Target, an LpdD-like chaperone-like domain-containing protein from Paenibacillus: MNPEEIELTAMPVGCDLLLVISGGVRHIGAASTAYLNGERVEVQTSAVPHHKEHTISEDICIRVAEALNRTVTVVMGIHYDDLTKEGIKEVVEIVNNKVIQYLAQQM

Starting binder, a nanobody (VHH): QLQLVESGGGLVQAGGSLRLSCTASGSAFKMGWFRQGPGKEREFVAVILVRRGSTYYVDSVKGRFTISRDNAKNTLYLQMNSLKSEDTAVYYCAAAVDPREKVSYWGKGTRVTVSS

Predicted structure:
């Protein structure tokens, strides 16, 4: 699995943020939007049926919205055929590292 | 105006540990540590969201550094373990008082030198 295939693109939407995270055979599996409601981070997700990206998109969305105090939409379009459990874990680690690098730039 | 005062820097051997402290004169939304190594730009190290307690780290220090805060003392800590020569830098305490903005209050810095 090639980590260079996974990309994170950020687009400002006024004071808010759209992140697109894609890789492999790029098909959108989920989009999540998170925002701060007082001390709580609220999230809503649209997911393509039988795709599991919604758990990753929700987690990322919550973390970024919390860290940057913005409304954030994350679109996940990562698909790799025939991944093992270990391969899925590796993809998740790469995505998380891309998010951390992005957050570091925004601090 | 928020004032930040660091302490705890010094000379330490590779593999050693050091704890940095930063006392703040007022409230902040987030507090963190940045560092500037010789000939390098200042880089993010770690941040804590003051009320929520959530923490974020640059990848190179994960598992080795721990950011924490004592609310009663209004003091931020950075516990640095398994230090490496590349951790040599001036470490700056930083804070943001506006939740929508990057950190904009800075301490004077405390020097950490890691020798082999």

The site centred on two helical stretches of the target, one bearing Arg63, Glu66 and Ala67, the other Ile100, Leu103, Ala104, Gln105 and Gln106. Loops supplied Glu39, Asn69, Arg70 and the C-terminal Met107.

In the starting model, binder Phe34, Phe44, Val47, Lys102 and Val103 gathered around target Met107, while binder Arg52, Ser54 and Tyr56 made polar contacts with target Glu66. Numbering runs sequentially along each chain and follows no antibody scheme. All structures and outcomes described here were computed, and none was measured.

## Mutant 1: R100H and V103I

The first mutant combined R100H and V103I in CDR3, the third binding loop. Predicted affinity was far lower. Binder Arg100 had only grazed target Leu68, Asn69 and Arg70, and Val103 had rested against Met107. The mutant could not be placed reliably on the target, so its contacts offered no explanation, and neither swap could be blamed alone. The starting sequence remained the working design.

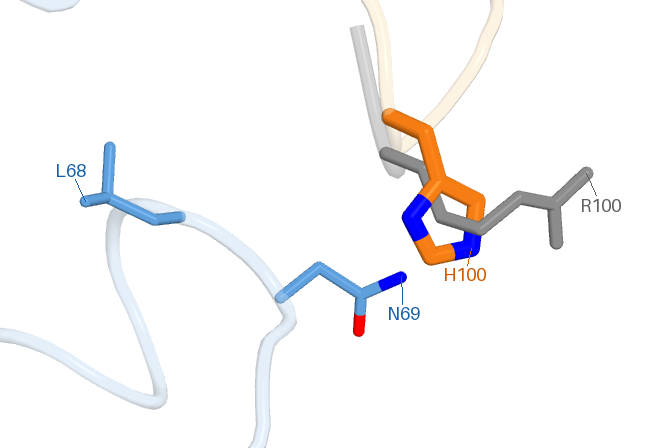
R100H beside target Leu68 and Asn69, with the old side chain in gray, the new one in orange and target residues in blue. These views use one predicted model apiece and draw its polar contacts as dashes; the discussion ignores those that don't recur across predictions.

## Mutant 2: V50I, D98Y and V103M

With V50I in CDR2 and D98Y and V103M in CDR3, predicted affinity increased. Binder positions 50 and 98 made no lasting contact with the target before or after, and Met103 touched target Met107 more lightly than valine had. The contacts therefore did not account for the gain. All three swaps entered the working design.

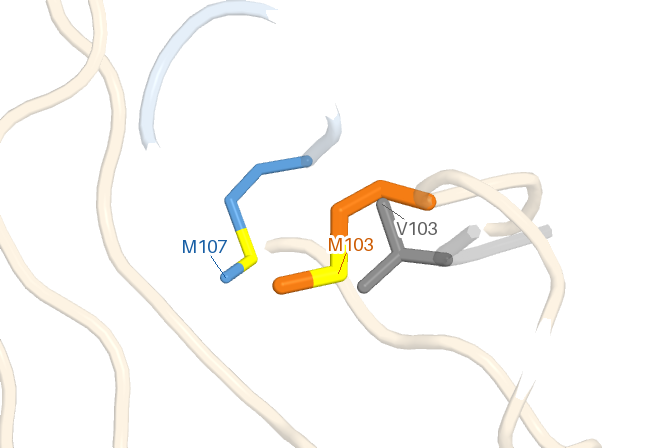
V103M beside target Met107.

## Mutant 3: F29Y and R51K

Pairing F29Y in CDR1 with R51K in CDR2 improved the modelled interface. Binder Tyr29, with its added hydroxyl, just reached target Asn69, whereas phenylalanine had lacked a steady partner. Position 51 stayed positive and still made no regular contact. Elsewhere, binder Tyr56 gained a hydrogen bond to the backbone of target Ala67, and Met103 settled against Met107, so the benefit may have been indirect. Both swaps were kept.

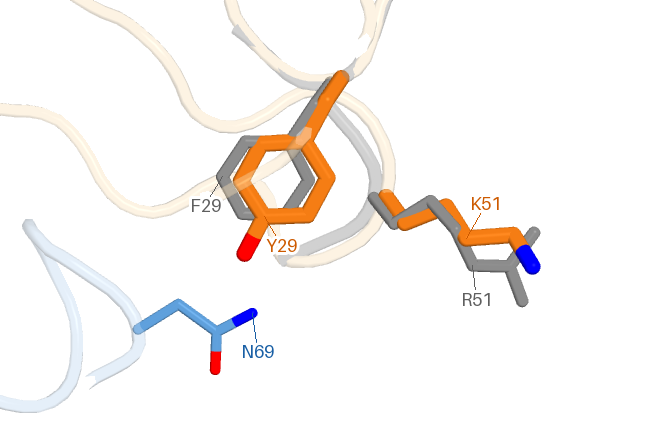
F29Y and R51K, shown with target Asn69.

## Mutant 4: K30I, S54K and P99A

The swaps K30I, S54K and P99A, one in each binding loop, were expected to reduce affinity greatly. In the working design, Lys30 lay against target Met107, Ser54 hydrogen-bonded to Glu66, and Pro99 rested on Asn69. No dependable complex emerged for the mutant. Lysine may have been too long to replace serine despite its complementary charge, or alanine may have loosened CDR3. None of the swaps was retained.

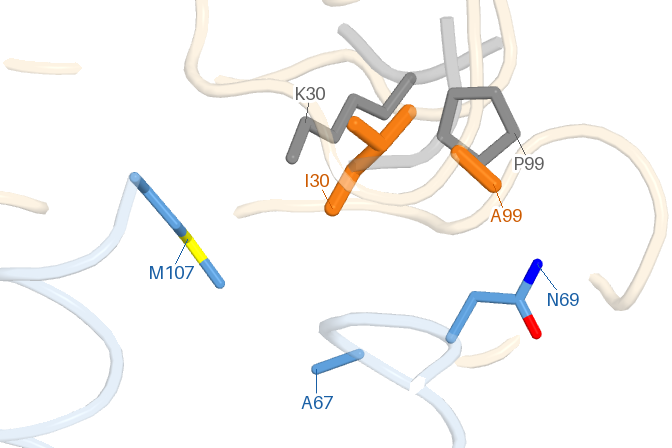
P99A and K30I with target Ala67, Asn69 and Met107.

## Mutant 5: L49I, V97T and S104A

When L49I in CDR2 was combined with V97T and S104A in CDR3, predicted affinity decreased sharply. Binder Leu49 had pressed against target Glu66, but isoleucine, which branches nearer the backbone, only brushed Ala67. Positions 97 and 104 had no steady target contact in either form. Binder Tyr56 and Lys102 lost their hydrogen bonds to the backbones of target Ala67 and Gln105, and Met103 lost its packing with Met107. The binder appeared to have shifted, and the mutant was discarded.

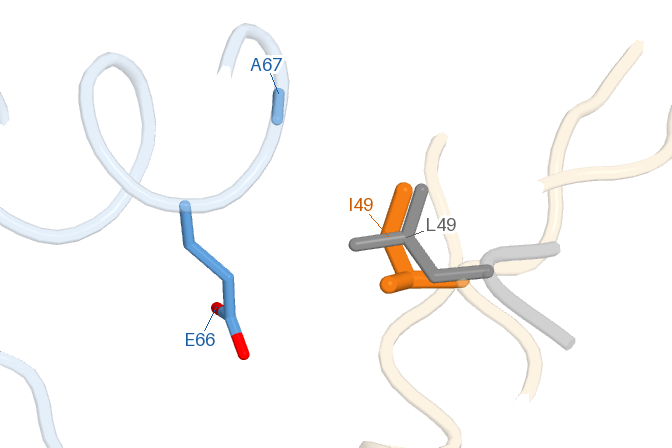
L49I beside target Glu66 and Ala67.

## Mutant 6: S54A and P99D

Introducing S54A and P99D made the modelled interface deteriorate severely, leaving no trustworthy binding geometry. Alanine lacked the hydroxyl through which binder Ser54 had bonded to target Glu66. Aspartate put a charge and a freer backbone where the Pro99 ring had met target Asn69. Either change could have been responsible, and both were dropped.

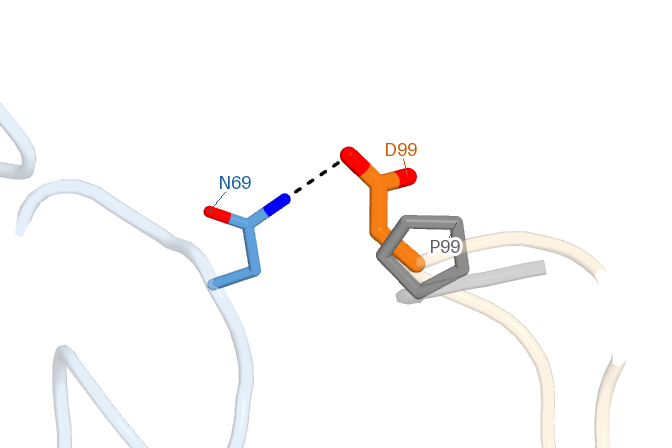
P99D beside target Asn69.

## Mutant 7: R100G and K102P

This mutant carried R100G and K102P in CDR3, and its predicted affinity was much lower. Binder Arg100 had been hydrogen-bonding to the backbone of target Asn69, although it lay near the similarly charged Arg70. Binder Lys102 had bonded to the Gln105 backbone while lying along Gln106 and Met107. The mutant found no convincing placement. Any relief of repulsion was presumably outweighed by lost contacts or an altered loop shape, and the working design stood.

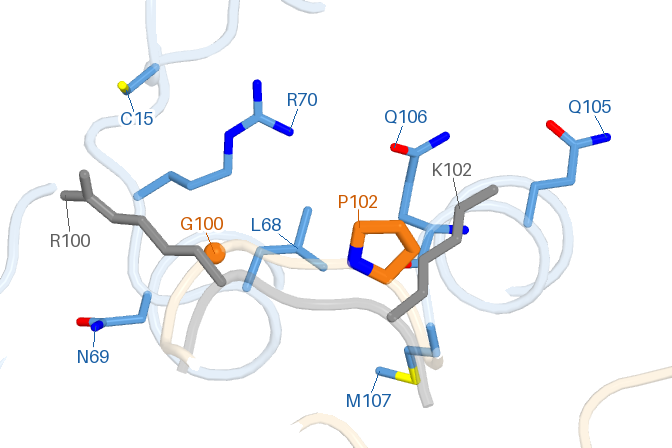
R100G and K102P with target residues including Asn69, Arg70, Gln105, Gln106 and Met107.

## Mutant 8: V47M and K102W

Together, V47M just before CDR2 and K102W in CDR3 decreased predicted affinity markedly. Binder Met47 still met target Met107. Trp102 preserved the packing against Gln106 and Met107 but not lysine's hydrogen bond to the Gln105 backbone, and binder Tyr56 lost its bonds to target Glu66 and Ala67. New bonds from binder Tyr29 and Lys30 to the target backbone, and contact between Phe44 and target Ile100, apparently did not compensate. The pair was set aside.

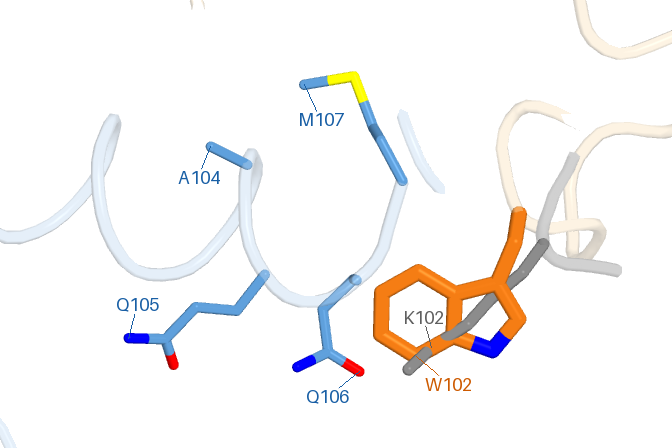
K102W beside target Ala104, Gln105, Gln106 and Met107.

## Mutant 9: R52F and Y56R

With R52F in CDR2 and Y56R just beyond it, predicted affinity was far lower. Binder Arg52 had formed a salt bridge with target Glu66 and a hydrogen bond to the Glu39 backbone, neither of which a phenyl ring could supply. Binder Tyr56 had bonded to Glu66 and to the backbone of Ala67. The mutant's position on the target was uncertain, the two effects could not be separated here, and neither swap was kept.

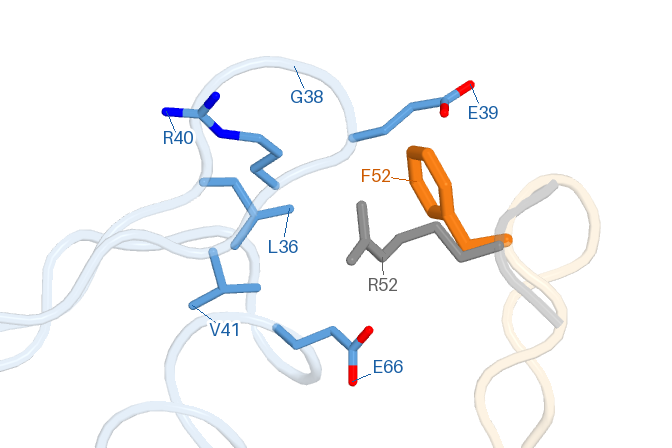
R52F, laid onto the working design's pose, with target residues including Glu39 and Glu66.

## Mutant 10: L49F

The single swap L49F was expected to reduce affinity substantially. The binder's new ring lay against target Ala67, whereas leucine had lain against Glu66. Binder Arg52 exchanged its bond to the Glu39 backbone for one to the Glu66 backbone, Lys51 came against Glu39, and Tyr56 lost its bond to Ala67. As with isoleucine, a differently shaped side chain gave up the Glu66 packing, which suggested that leucine fitted this spot particularly well. Leu49 stayed.

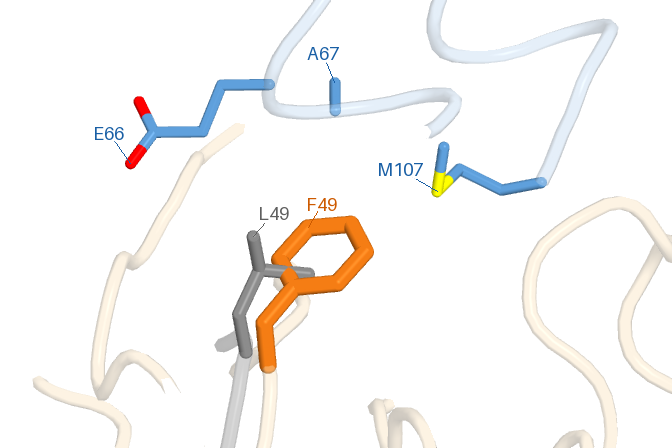
L49F with target Glu66, Ala67 and Met107.

## Mutant 11: Y29F and M103F

The reversion Y29F was joined by M103F, and the modelled interface deteriorated greatly. Local contacts changed little: binder Phe29 still skimmed target Asn69, and Phe103 still lay against Met107. Binder Lys51 gained a salt bridge with target Glu39, but Phe34 lost Met107 and Tyr56 lost its bond to the Ala67 backbone. These shifts did not clearly explain so large a decline. Tyr29 and Met103 were retained.

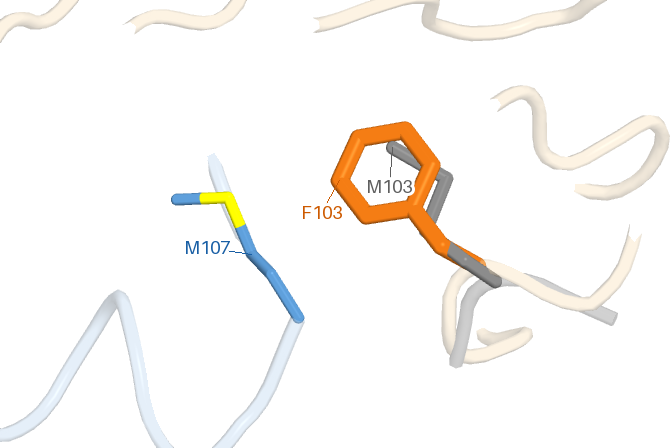
M103F beside target Met107.

## Mutant 12: V47P

On its own, V47P caused a steep decrease in predicted affinity. Binder Val47 had been part of the nonpolar surface around target Met107, and with proline no reliable complex was obtained. Proline lacks a backbone amide hydrogen and suits β-strands poorly, so it probably distorted the strand leading into CDR2. The swap was rejected.

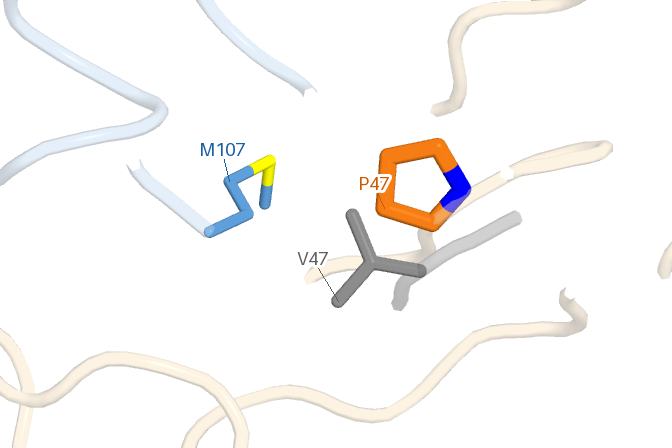
V47P beside target Met107.

## Mutant 13: V47L, R52N and Y56L

For the combination of V47L, R52N and Y56L, predicted affinity was much lower. Binder Leu47 reached target Ala67 as well as Met107. However, the short, neutral Asn52 only grazed Glu39 and Glu66, and Leu56 lay against Ile100 without tyrosine's hydrogen bonds. Binder Lys30 and Lys51 gained contacts, while Phe34 and Lys102 each lost one. The missing polar bonds around target Glu66 were a plausible cause, though not an isolated one. The working design was unchanged.

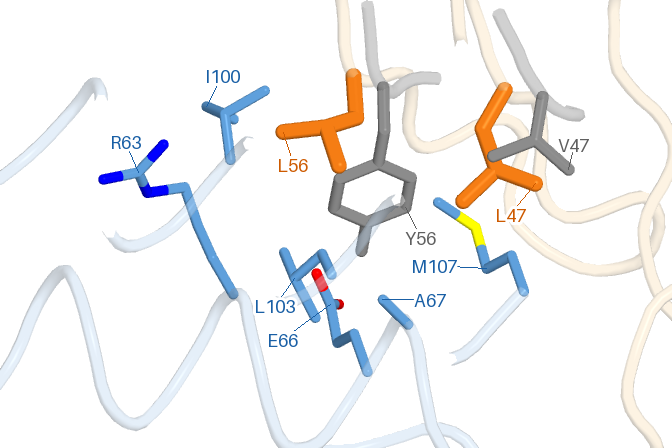
Y56L and V47L with target Arg63, Glu66, Ala67, Ile100, Leu103 and Met107.

## Mutant 14: Y56R

Tested alone, Y56R was expected to reduce affinity severely. Binder Tyr56 had rested on target Ala67 while hydrogen-bonding to its backbone and to Glu66, and the arginine mutant had no well-defined binding mode. Being near an acid was thus not enough to make a positive charge useful. Taken with the leucine variant, this suggested a preference for a ring with a polar tip. Tyrosine was kept.

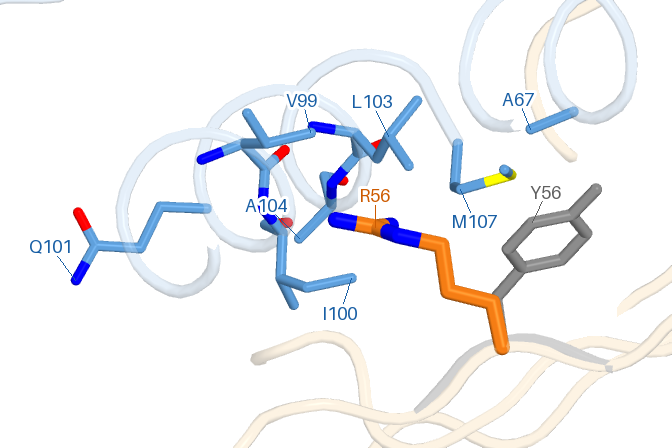
Y56R, laid onto the working design's pose, with target residues including Ala67, Ile100 and Leu103.

## Mutant 15: S54H and K102V

After the swaps S54H and K102V, the modelled interface deteriorated sharply, and the binder could not be positioned with confidence. Histidine was much bulkier than the serine that had bonded to target Glu66. Valine lacked the reach and the amino group of the lysine that had engaged target Gln105, Gln106 and Met107. Either could have mattered, and neither was carried forward.

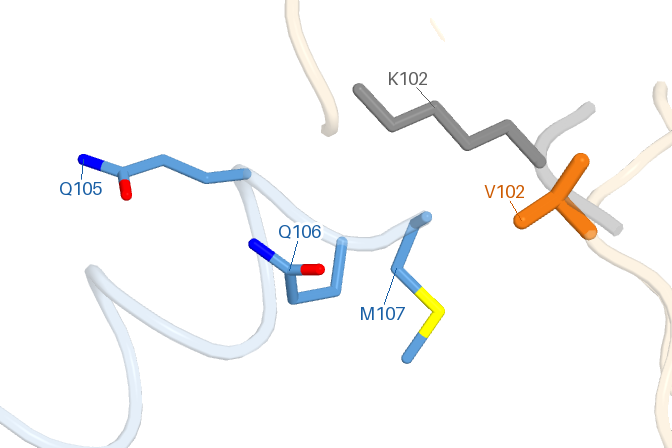
K102V beside target Gln105, Gln106 and Met107.

## Mutant 16: V47F

With V47F as the only swap, predicted affinity increased. Binder Val47 had contacted target Met107, whereas the larger ring spanned both Met107 and Ala67. Binder Leu49 also reached Ala67, Lys51 formed a salt bridge with Glu39, and Tyr56 bonded to the Arg63 backbone instead of Glu66. Binder Phe34 and Phe44 lost their contact with Met107. The ring probably filled the space between the partners well enough to repay those losses, and it joined the working design.

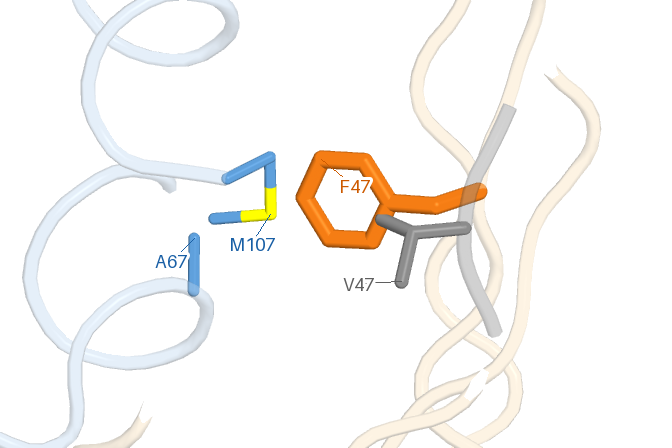
V47F beside target Ala67 and Met107.

## The resulting design

Mutant 16 was the best design overall, with far higher predicted affinity than the start and a confidently modelled interface. It carried F29Y, V47F, V50I, R51K, D98Y and V103M, of which only V47F had been introduced alone.

Final sequence: QLQLVESGGGLVQAGGSLRLSCTASGSAYKMGWFRQGPGKEREFVAFILIKRGSTYYVDSVKGRFTISRDNAKNTLYLQMNSLKSEDTAVYYCAAAVYPREKMSYWGKGTRVTVSS

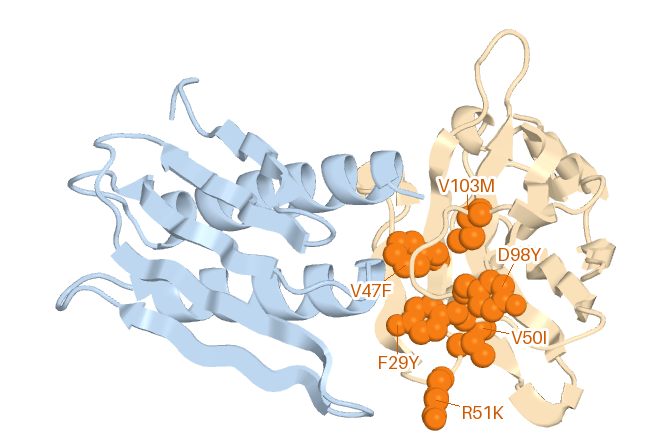
The whole final complex, with the target in pale blue, the binder in pale orange and the side chains that differ from the start as orange spheres.

## What the target wanted from a binder

The predictions favored nonpolar packing around target Ala67 and Met107. Binder Phe47 bridged the two, supported by Leu49, Met103 and the long aliphatic stems of Lys30 and Lys102, while Phe44 covered target Ile100 and Ala104. At binder position 56 they favored tyrosine, which could both pack against the two helices and make a hydrogen bond.

Near target Glu39 and Glu66, the preferred binder offered positive side chains at 51 and 52 and a small hydroxyl at 54. In CDR3, Pro99 and Arg100 held target Asn69. These preferences were less certain, as were those at 30, 102 and 103, because the positions were only changed in combination.

The clearest swaps to avoid were proline at binder position 47, phenylalanine at 49 and arginine at 56, each of which greatly lowered predicted affinity on its own. The predictions also disfavored every combination that replaced binder Arg52, Ser54, Pro99, Arg100 or Lys102.